Biochemist: The target is a pyridoxamine 5'-phosphate oxidase N-terminal domain-containing protein from Nitrososphaerota.

Target sequence: MDPKVEKLFQGKNLIFIATINTDGSPQLTPVWGNYTDNHILINTAEGRIKHRNVKNDPRVAVSVVEHDNPLNMTTIQGKVIEIIPDYDYLHANKLTKQYMGISEYPFKRENEKRIIFKIKPEKIFVMPEIR

Starting minibinder sequence: MDFFDFDENFDDAFDEMEEELEDFFKVFLVRFGDRLDDEAIKELIEKFKELKEHFREIKREAKENGDMEEGLEEMKEMFEEVKEELMDILDDDQ

In silico complex, binder last:
Amino acid sequence: MDPKVEKLFQGKNLIFIATINTDGSPQLTPVWGNYTDNHILINTAEGRIKHRNVKNDPRVAVSVVEHDNPLNMTTIQGKVIEIIPDYDYLHANKLTKQYMGISEYPFKRENEKRIIFKIKPEKIFVMPEIR
Amino acid sequence: MDFFDFDENFDDAFDEMEEELEDFFKVFLVRFGDRLDDEAIKELIEKFKELKEHFREIKREAKENGDMEEGLEEMKEMFEEVKEELMDILDDDQ
Repeated sequence: MDPKVEKLFQGKNLIFIATINTDGSPQLTPVWGNYTDNHILINTAEGRIKHRNVKNDPRVAVSVVEHDNPLNMTTIQGKVIEIIPDYDYLHANKLTKQYMGISEYPFKRENEKRIIFKIKPEKIFVMPEIR
Repeated sequence: MDFFDFDENFDDAFDEMEEELEDFFKVFLVRFGDRLDDEAIKELIEKFKELKEHFREIKREAKENGDMEEGLEEMKEMFEEVKEELMDILDDDQ
């Protein structure tokens, strides 16, 4: 992936993910995430609507916009190829540090299980940021 | 079975409200977190923890009493009140 696109996922930039509801309508929600090993990793919880959506249809779209420069944005079409447990909060803690500057996810709950969407990018559109 | 059909529709609506709360928190922190000192961030976290617990309590009671529409309205009103309180925190933060 283009290093400029990867950099957008390494800051505290707002990310939106689109998933497909069972009736075919879109769902669009803000998420926290990062990029590693050529995949986008989005953190969420078991049982959310987006979790049920991607189990039924793995096609997603992702938009990320630079916090201080909204002309620096990227949209990505891809698929969730794996849903990874984050039951020990390792990814949630990493994102909490990235977005809030603190080391521990503050909303840990015994009966809530965090998960990671591992997204393979398939089509990438980068807004021209030159000029 | 009639019970499951009715409950499934309201369960989705409650799940949407909980998801909207988490979404609001994520957006709020991205947009305004740099304007908050450590004490304000702690206050924000505790407020969201309280609200999540209240949401779950309202959902549980609504399912027990069969008063799902009233439960959803109560969650919406509580969420709007929390939004107003958070905007007050921003106004006080210079």

Structural biologist: All structures and binding effects here are computed predictions, and none are measured.

Biochemist: What do the binder edits K26Q and K49Q do?

Structural biologist: They are expected to make little difference, so the parent sequence stays. Gln26, in the binder's first helix, still lies against target Val31 and Trp32. Gln49, in the second, keeps the hydrogen bond to target Pro106's backbone. Neither positive charge seems essential.

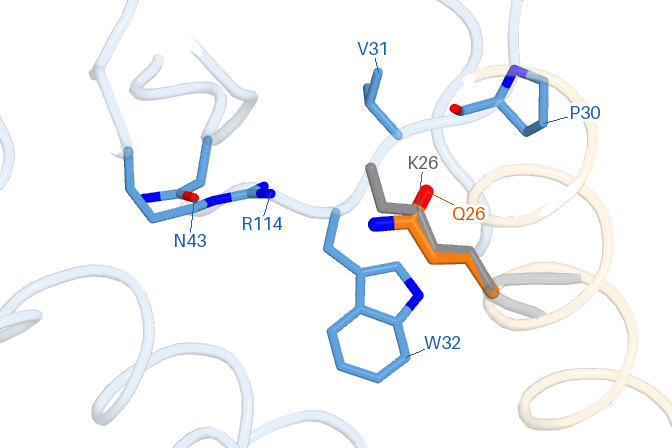
K26Q near target Val31, Trp32 and Arg114, with the old side chain gray, the new one orange and target residues blue. These views use one predicted model apiece and draw its polar contacts as dashes; some don't hold up in repeat predictions, and the text doesn't count them.

Biochemist: What about L29I with K52L?

Structural biologist: This variant is expected to help greatly and becomes the parent sequence. Ile29 adds target Tyr99 to leucine's contacts with Trp32 and Met100. Leu52 gives up a salt bridge to target Glu112, but rests against Phe107 and removes a positive charge near Arg48 and Arg109. Binder Lys26 also gains a backbone hydrogen bond to target Trp32. Better nonpolar contact and less repulsion are plausible causes, though neither edit can be credited alone.

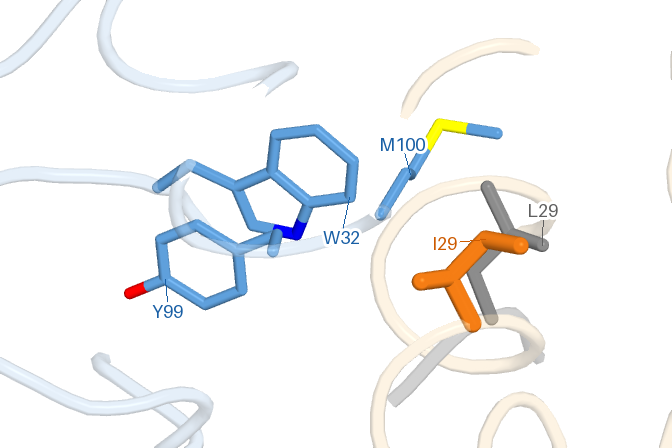
L29I beside target Trp32, Tyr99 and Met100.

Biochemist: And D23F with I29W?

Structural biologist: The pair is expected to hurt and is dropped. Phe23 touches target Thr29 as well as Pro30, while Trp29 keeps isoleucine's partners and hydrogen-bonds to target Tyr99's backbone. However, binder Lys26 loses its backbone bond to target Trp32. Either bulky ring might disturb how the helix sits.

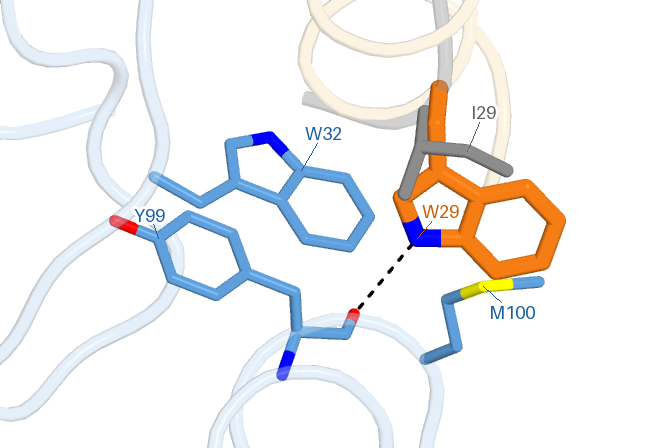
I29W with target Trp32, Tyr99 and Met100.

Biochemist: How do D12S and K26Q fare?

Structural biologist: No real change is expected, and neither is kept. Ser12 loses aspartate's salt bridge to target Arg52, which suggests that bridge is dispensable. Gln26 leaves target Val31 but holds the backbone bond to Trp32.

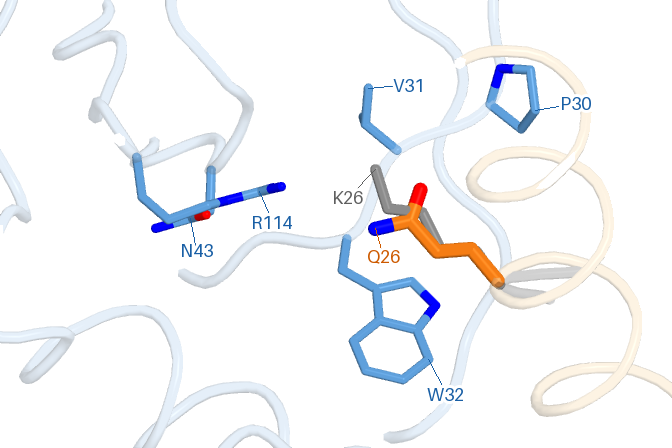
K26Q near target Val31, Trp32 and Arg114.

Biochemist: What happens with E19I and D23L?

Structural biologist: They are expected to hurt badly, so the parent sequence stands. In it, binder Glu19 lies along target Arg48 and forms a salt bridge with Lys50, while binder Asp23 touches target Pro30. The variant cannot be placed reliably on the target. Removing two acids beside a basic patch may be the reason.

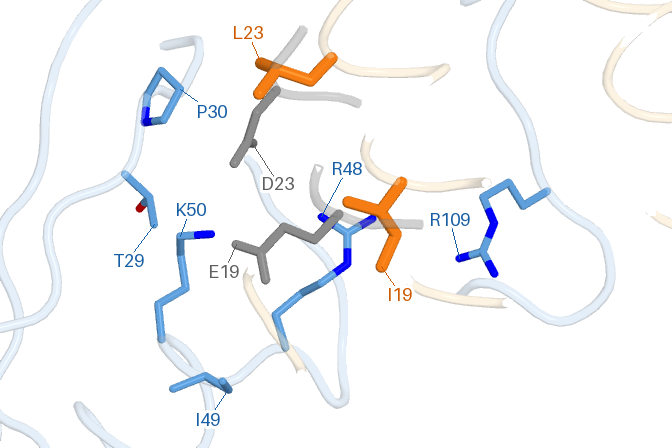
E19I and D23L with target Pro30, Arg48 and Lys50.

Biochemist: And I29D alone?

Structural biologist: Expect it to hurt severely; Ile29 stays. Aspartate only grazes target Trp32, Tyr99 and Met100, and binder Lys26 loses its backbone bond to the tryptophan. A short, charged side chain probably cannot cover this nonpolar patch, and shedding its water would be costly.

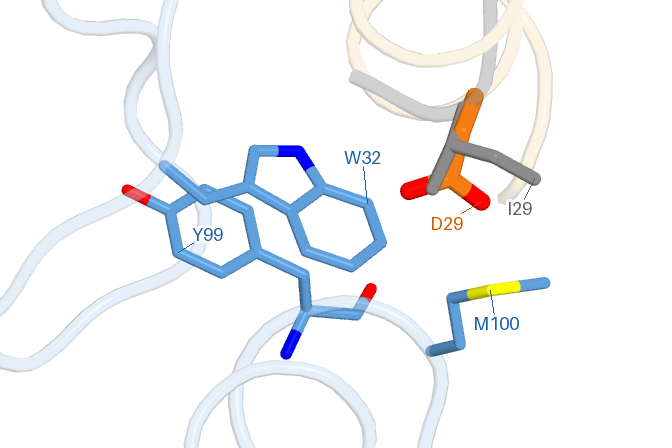
I29D beside target Trp32, Tyr99 and Met100.

Biochemist: What comes of F25H with R56K?

Structural biologist: Together they are expected to hurt and are set aside. Binder Phe25 reaches target Trp32, Met100 and Phe107, whereas the smaller, more polar histidine retains only Phe107. Lys56 loses arginine's faint contact with target Arg109. Reduced nonpolar contact at 25 seems the likelier cause.

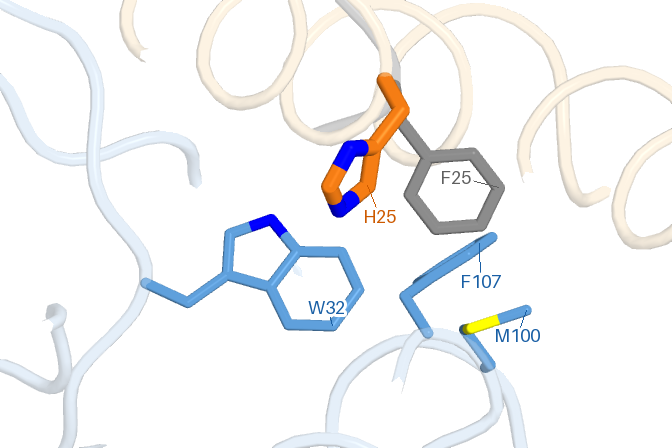
F25H with target Trp32, Met100 and Phe107.

Biochemist: How about D23E and V30E?

Structural biologist: This variant is expected to hurt, so it goes no further. Glu23 gains a salt bridge to target Lys50. Glu30 keeps target Leu14 but trades Asn13 and Tyr99 for His67, including a backbone hydrogen bond. Meanwhile, binder Lys26 loses its backbone bond to target Trp32, and binder Ile29 loses touch with that residue. A charge at 30 may unsettle the nonpolar core.

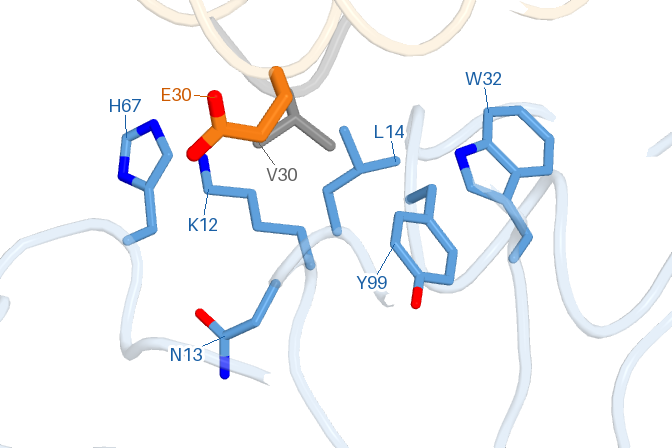
V30E among target Leu14, His67 and Tyr99.

Biochemist: What do E19Y and V27K do?

Structural biologist: They are expected to hurt a great deal and are discarded. Tyr19 leaves target Arg48 and Lys50 for Arg109, and Lys27 loses valine's contacts with target Leu14 and Pro30. The whole binder repositions, bringing its Met1 against target Trp32. Losing either the acid or the nonpolar side chain could be responsible.

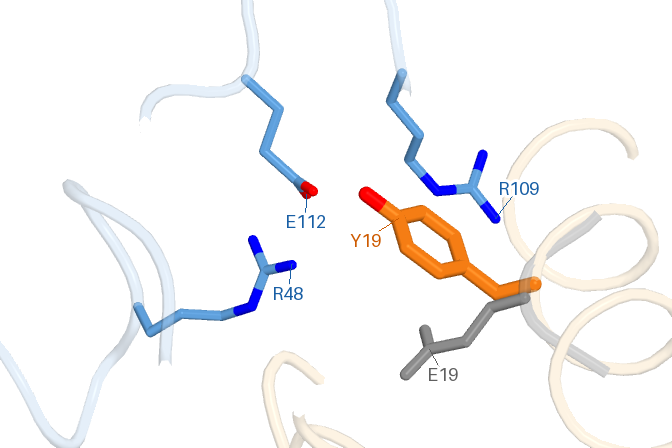
E19Y with target Arg48, Arg109 and Glu112, the old binder overlaid on the new pose.

Biochemist: And I29M?

Structural biologist: Its expected effect is negligible, so isoleucine remains. Methionine drops target Tyr99 but still covers Trp32 and Met100. Position 29 apparently accepts more than one medium-sized nonpolar side chain.

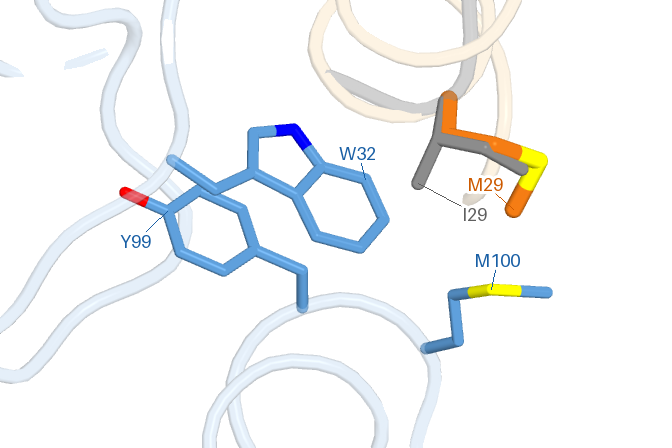
I29M beside target Trp32, Tyr99 and Met100.

Biochemist: What about R56D?

Structural biologist: This edit is expected to help, and it joins the parent sequence. Arg56, in the binder's second helix, only brushes target Arg109, while aspartate forms a salt bridge with it. Turning a like-charged pair into an attractive one probably explains the gain, even though binder Glu18 now sits near target Glu112.

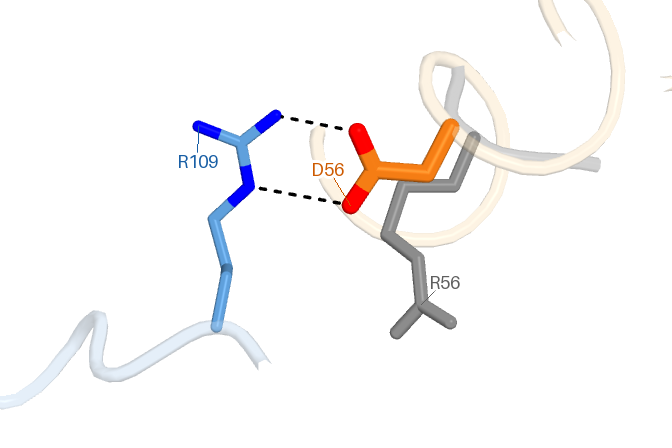
R56D and target Arg109.

Biochemist: How do E16K and K26H compare with that?

Structural biologist: They are expected to be neutral and are not adopted. Lys16 touches target Ile49 as glutamate does, perhaps because the nonpolar stem matters more than the charge. His26 keeps the backbone bond to target Trp32 but loses Val31.

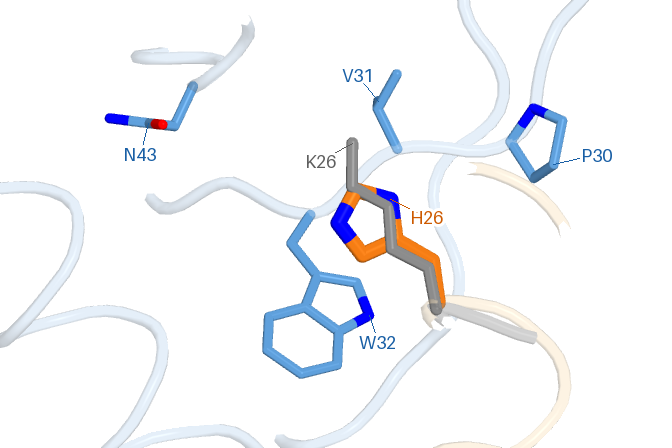
K26H near target Val31 and Trp32.

Biochemist: And K26H by itself?

Structural biologist: Little change is expected, so Lys26 stays. His26 contacts both target Val31 and Trp32 and keeps the backbone bond. Removing lysine's charge near target Arg114 brings no evident predicted benefit.

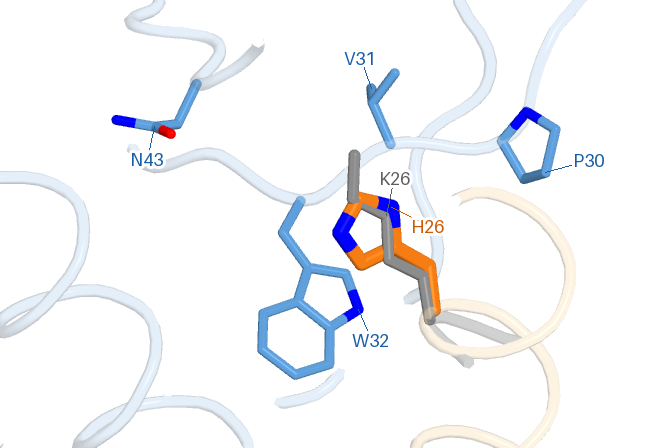
K26H with target Pro30, Val31 and Trp32.

Biochemist: What if K26H comes with M78A?

Structural biologist: The pair is expected neither to help nor to hurt, and is left out. His26 adds a hydrogen bond to target Pro30's backbone, without apparent reward. Position 78, in the binder's third helix, has no lasting contact with the target as either residue.

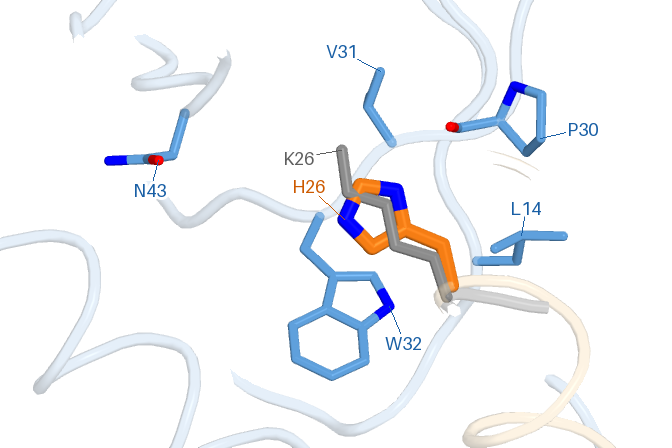
K26H beside target Leu14, Pro30 and Trp32.

Biochemist: What about D23E with R31K?

Structural biologist: Predicted binding is about the same, so the parent sequence holds. Glu23 reaches target Thr29 as well as Pro30, and Lys31, like arginine, only skims target His67. Tolerance of D23E here points toward V30E as the trouble in their earlier pairing.

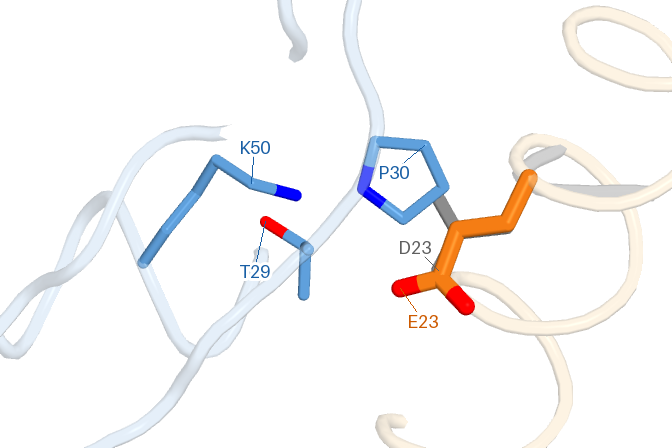
D23E near target Thr29, Pro30 and Lys50.

Biochemist: And D15T with D23E?

Structural biologist: No appreciable effect is expected, and neither is carried forward. Thr15 exchanges a salt bridge to target Arg52 for contact with Arg48 and Ile49, while Glu23 again adds target Thr29. Binder Glu19 loses its bridge to target Lys50, so that bridge alone seems unlikely to explain the earlier setbacks involving position 19.

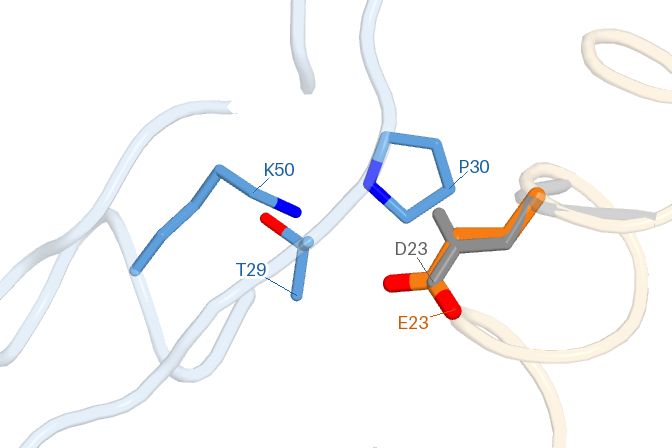
D23E with target Thr29, Pro30 and Lys50.

Biochemist: How do K26H and R31K work together?

Structural biologist: They are expected to leave binding much as it is, and are not retained. His26 again hydrogen-bonds to target Pro30's backbone, and Lys31 remains at the edge of target His67. Lysine, glutamine and histidine may be interchangeable at 26 because all preserve contact with target Trp32.

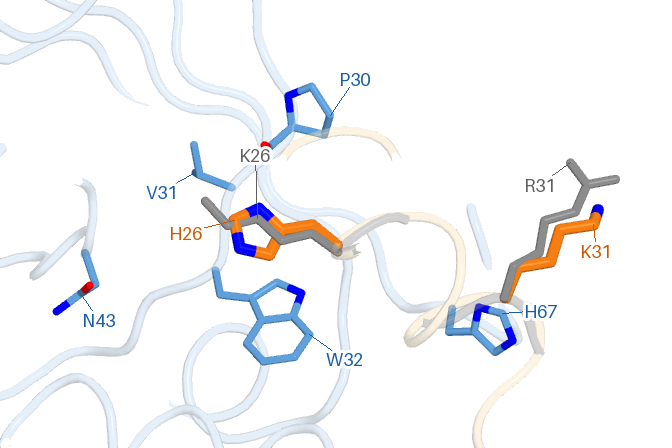
K26H and R31K with target Pro30, Trp32 and His67.

Biochemist: What does H54K do?

Structural biologist: It is expected to have essentially no effect, so histidine stays. Neither side chain at this position in the binder's second helix engages the target consistently, which probably explains the result.

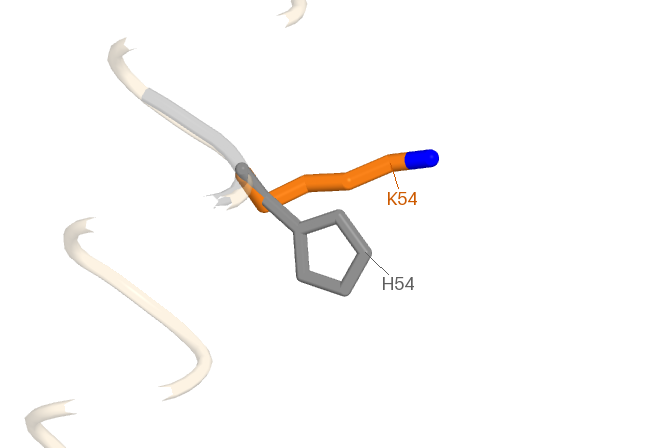
H54K, with no target residue near enough to be drawn.

Biochemist: Which design is best overall?

Structural biologist: The one carrying L29I, K52L and R56D. It is expected to bind far better than the starting design, and its interface is predicted with confidence.

Final sequence: MDFFDFDENFDDAFDEMEEELEDFFKVFIVRFGDRLDDEAIKELIEKFKELLEHFDEIKREAKENGDMEEGLEEMKEMFEEVKEELMDILDDDQ

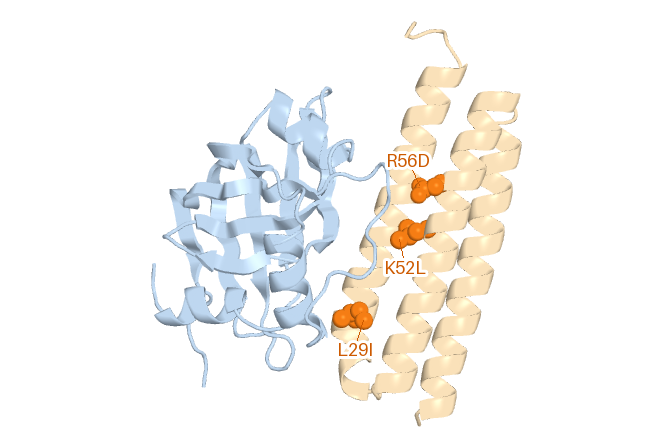
The final complex, with the target pale blue, the binder pale orange and the side chains that differ from the start as orange spheres.

Biochemist: So what does this target want from a binder?

Structural biologist: The predictions favor a nonpolar core flanked by acids. In the core, they favor a medium-sized nonpolar residue at binder position 29, such as isoleucine or methionine, against target Trp32 and Met100. Binder Phe25 and Leu52 cover target Phe107, and binder Val27 and Val30 meet target Leu14, though these four preferences rest on paired edits.

Among the acids, the clearest support is for binder Asp56 opposite target Arg109. Binder Glu19 also looks worth keeping, with Glu18 and Glu22 alongside it facing target Arg48. Binder position 26 accepts several polar side chains that preserve the backbone bond to target Trp32, and the edits at 12, 15, 16, 31, 49, 54 and 78 matter little.

The predictions argue against aspartate at 29 and a positive charge facing target Arg109. Less certainly, they disfavor charges at 27 or 30, histidine at 25, bulky rings at 23 and 29 together, and replacing the acid at 19 with a hydrophobic residue.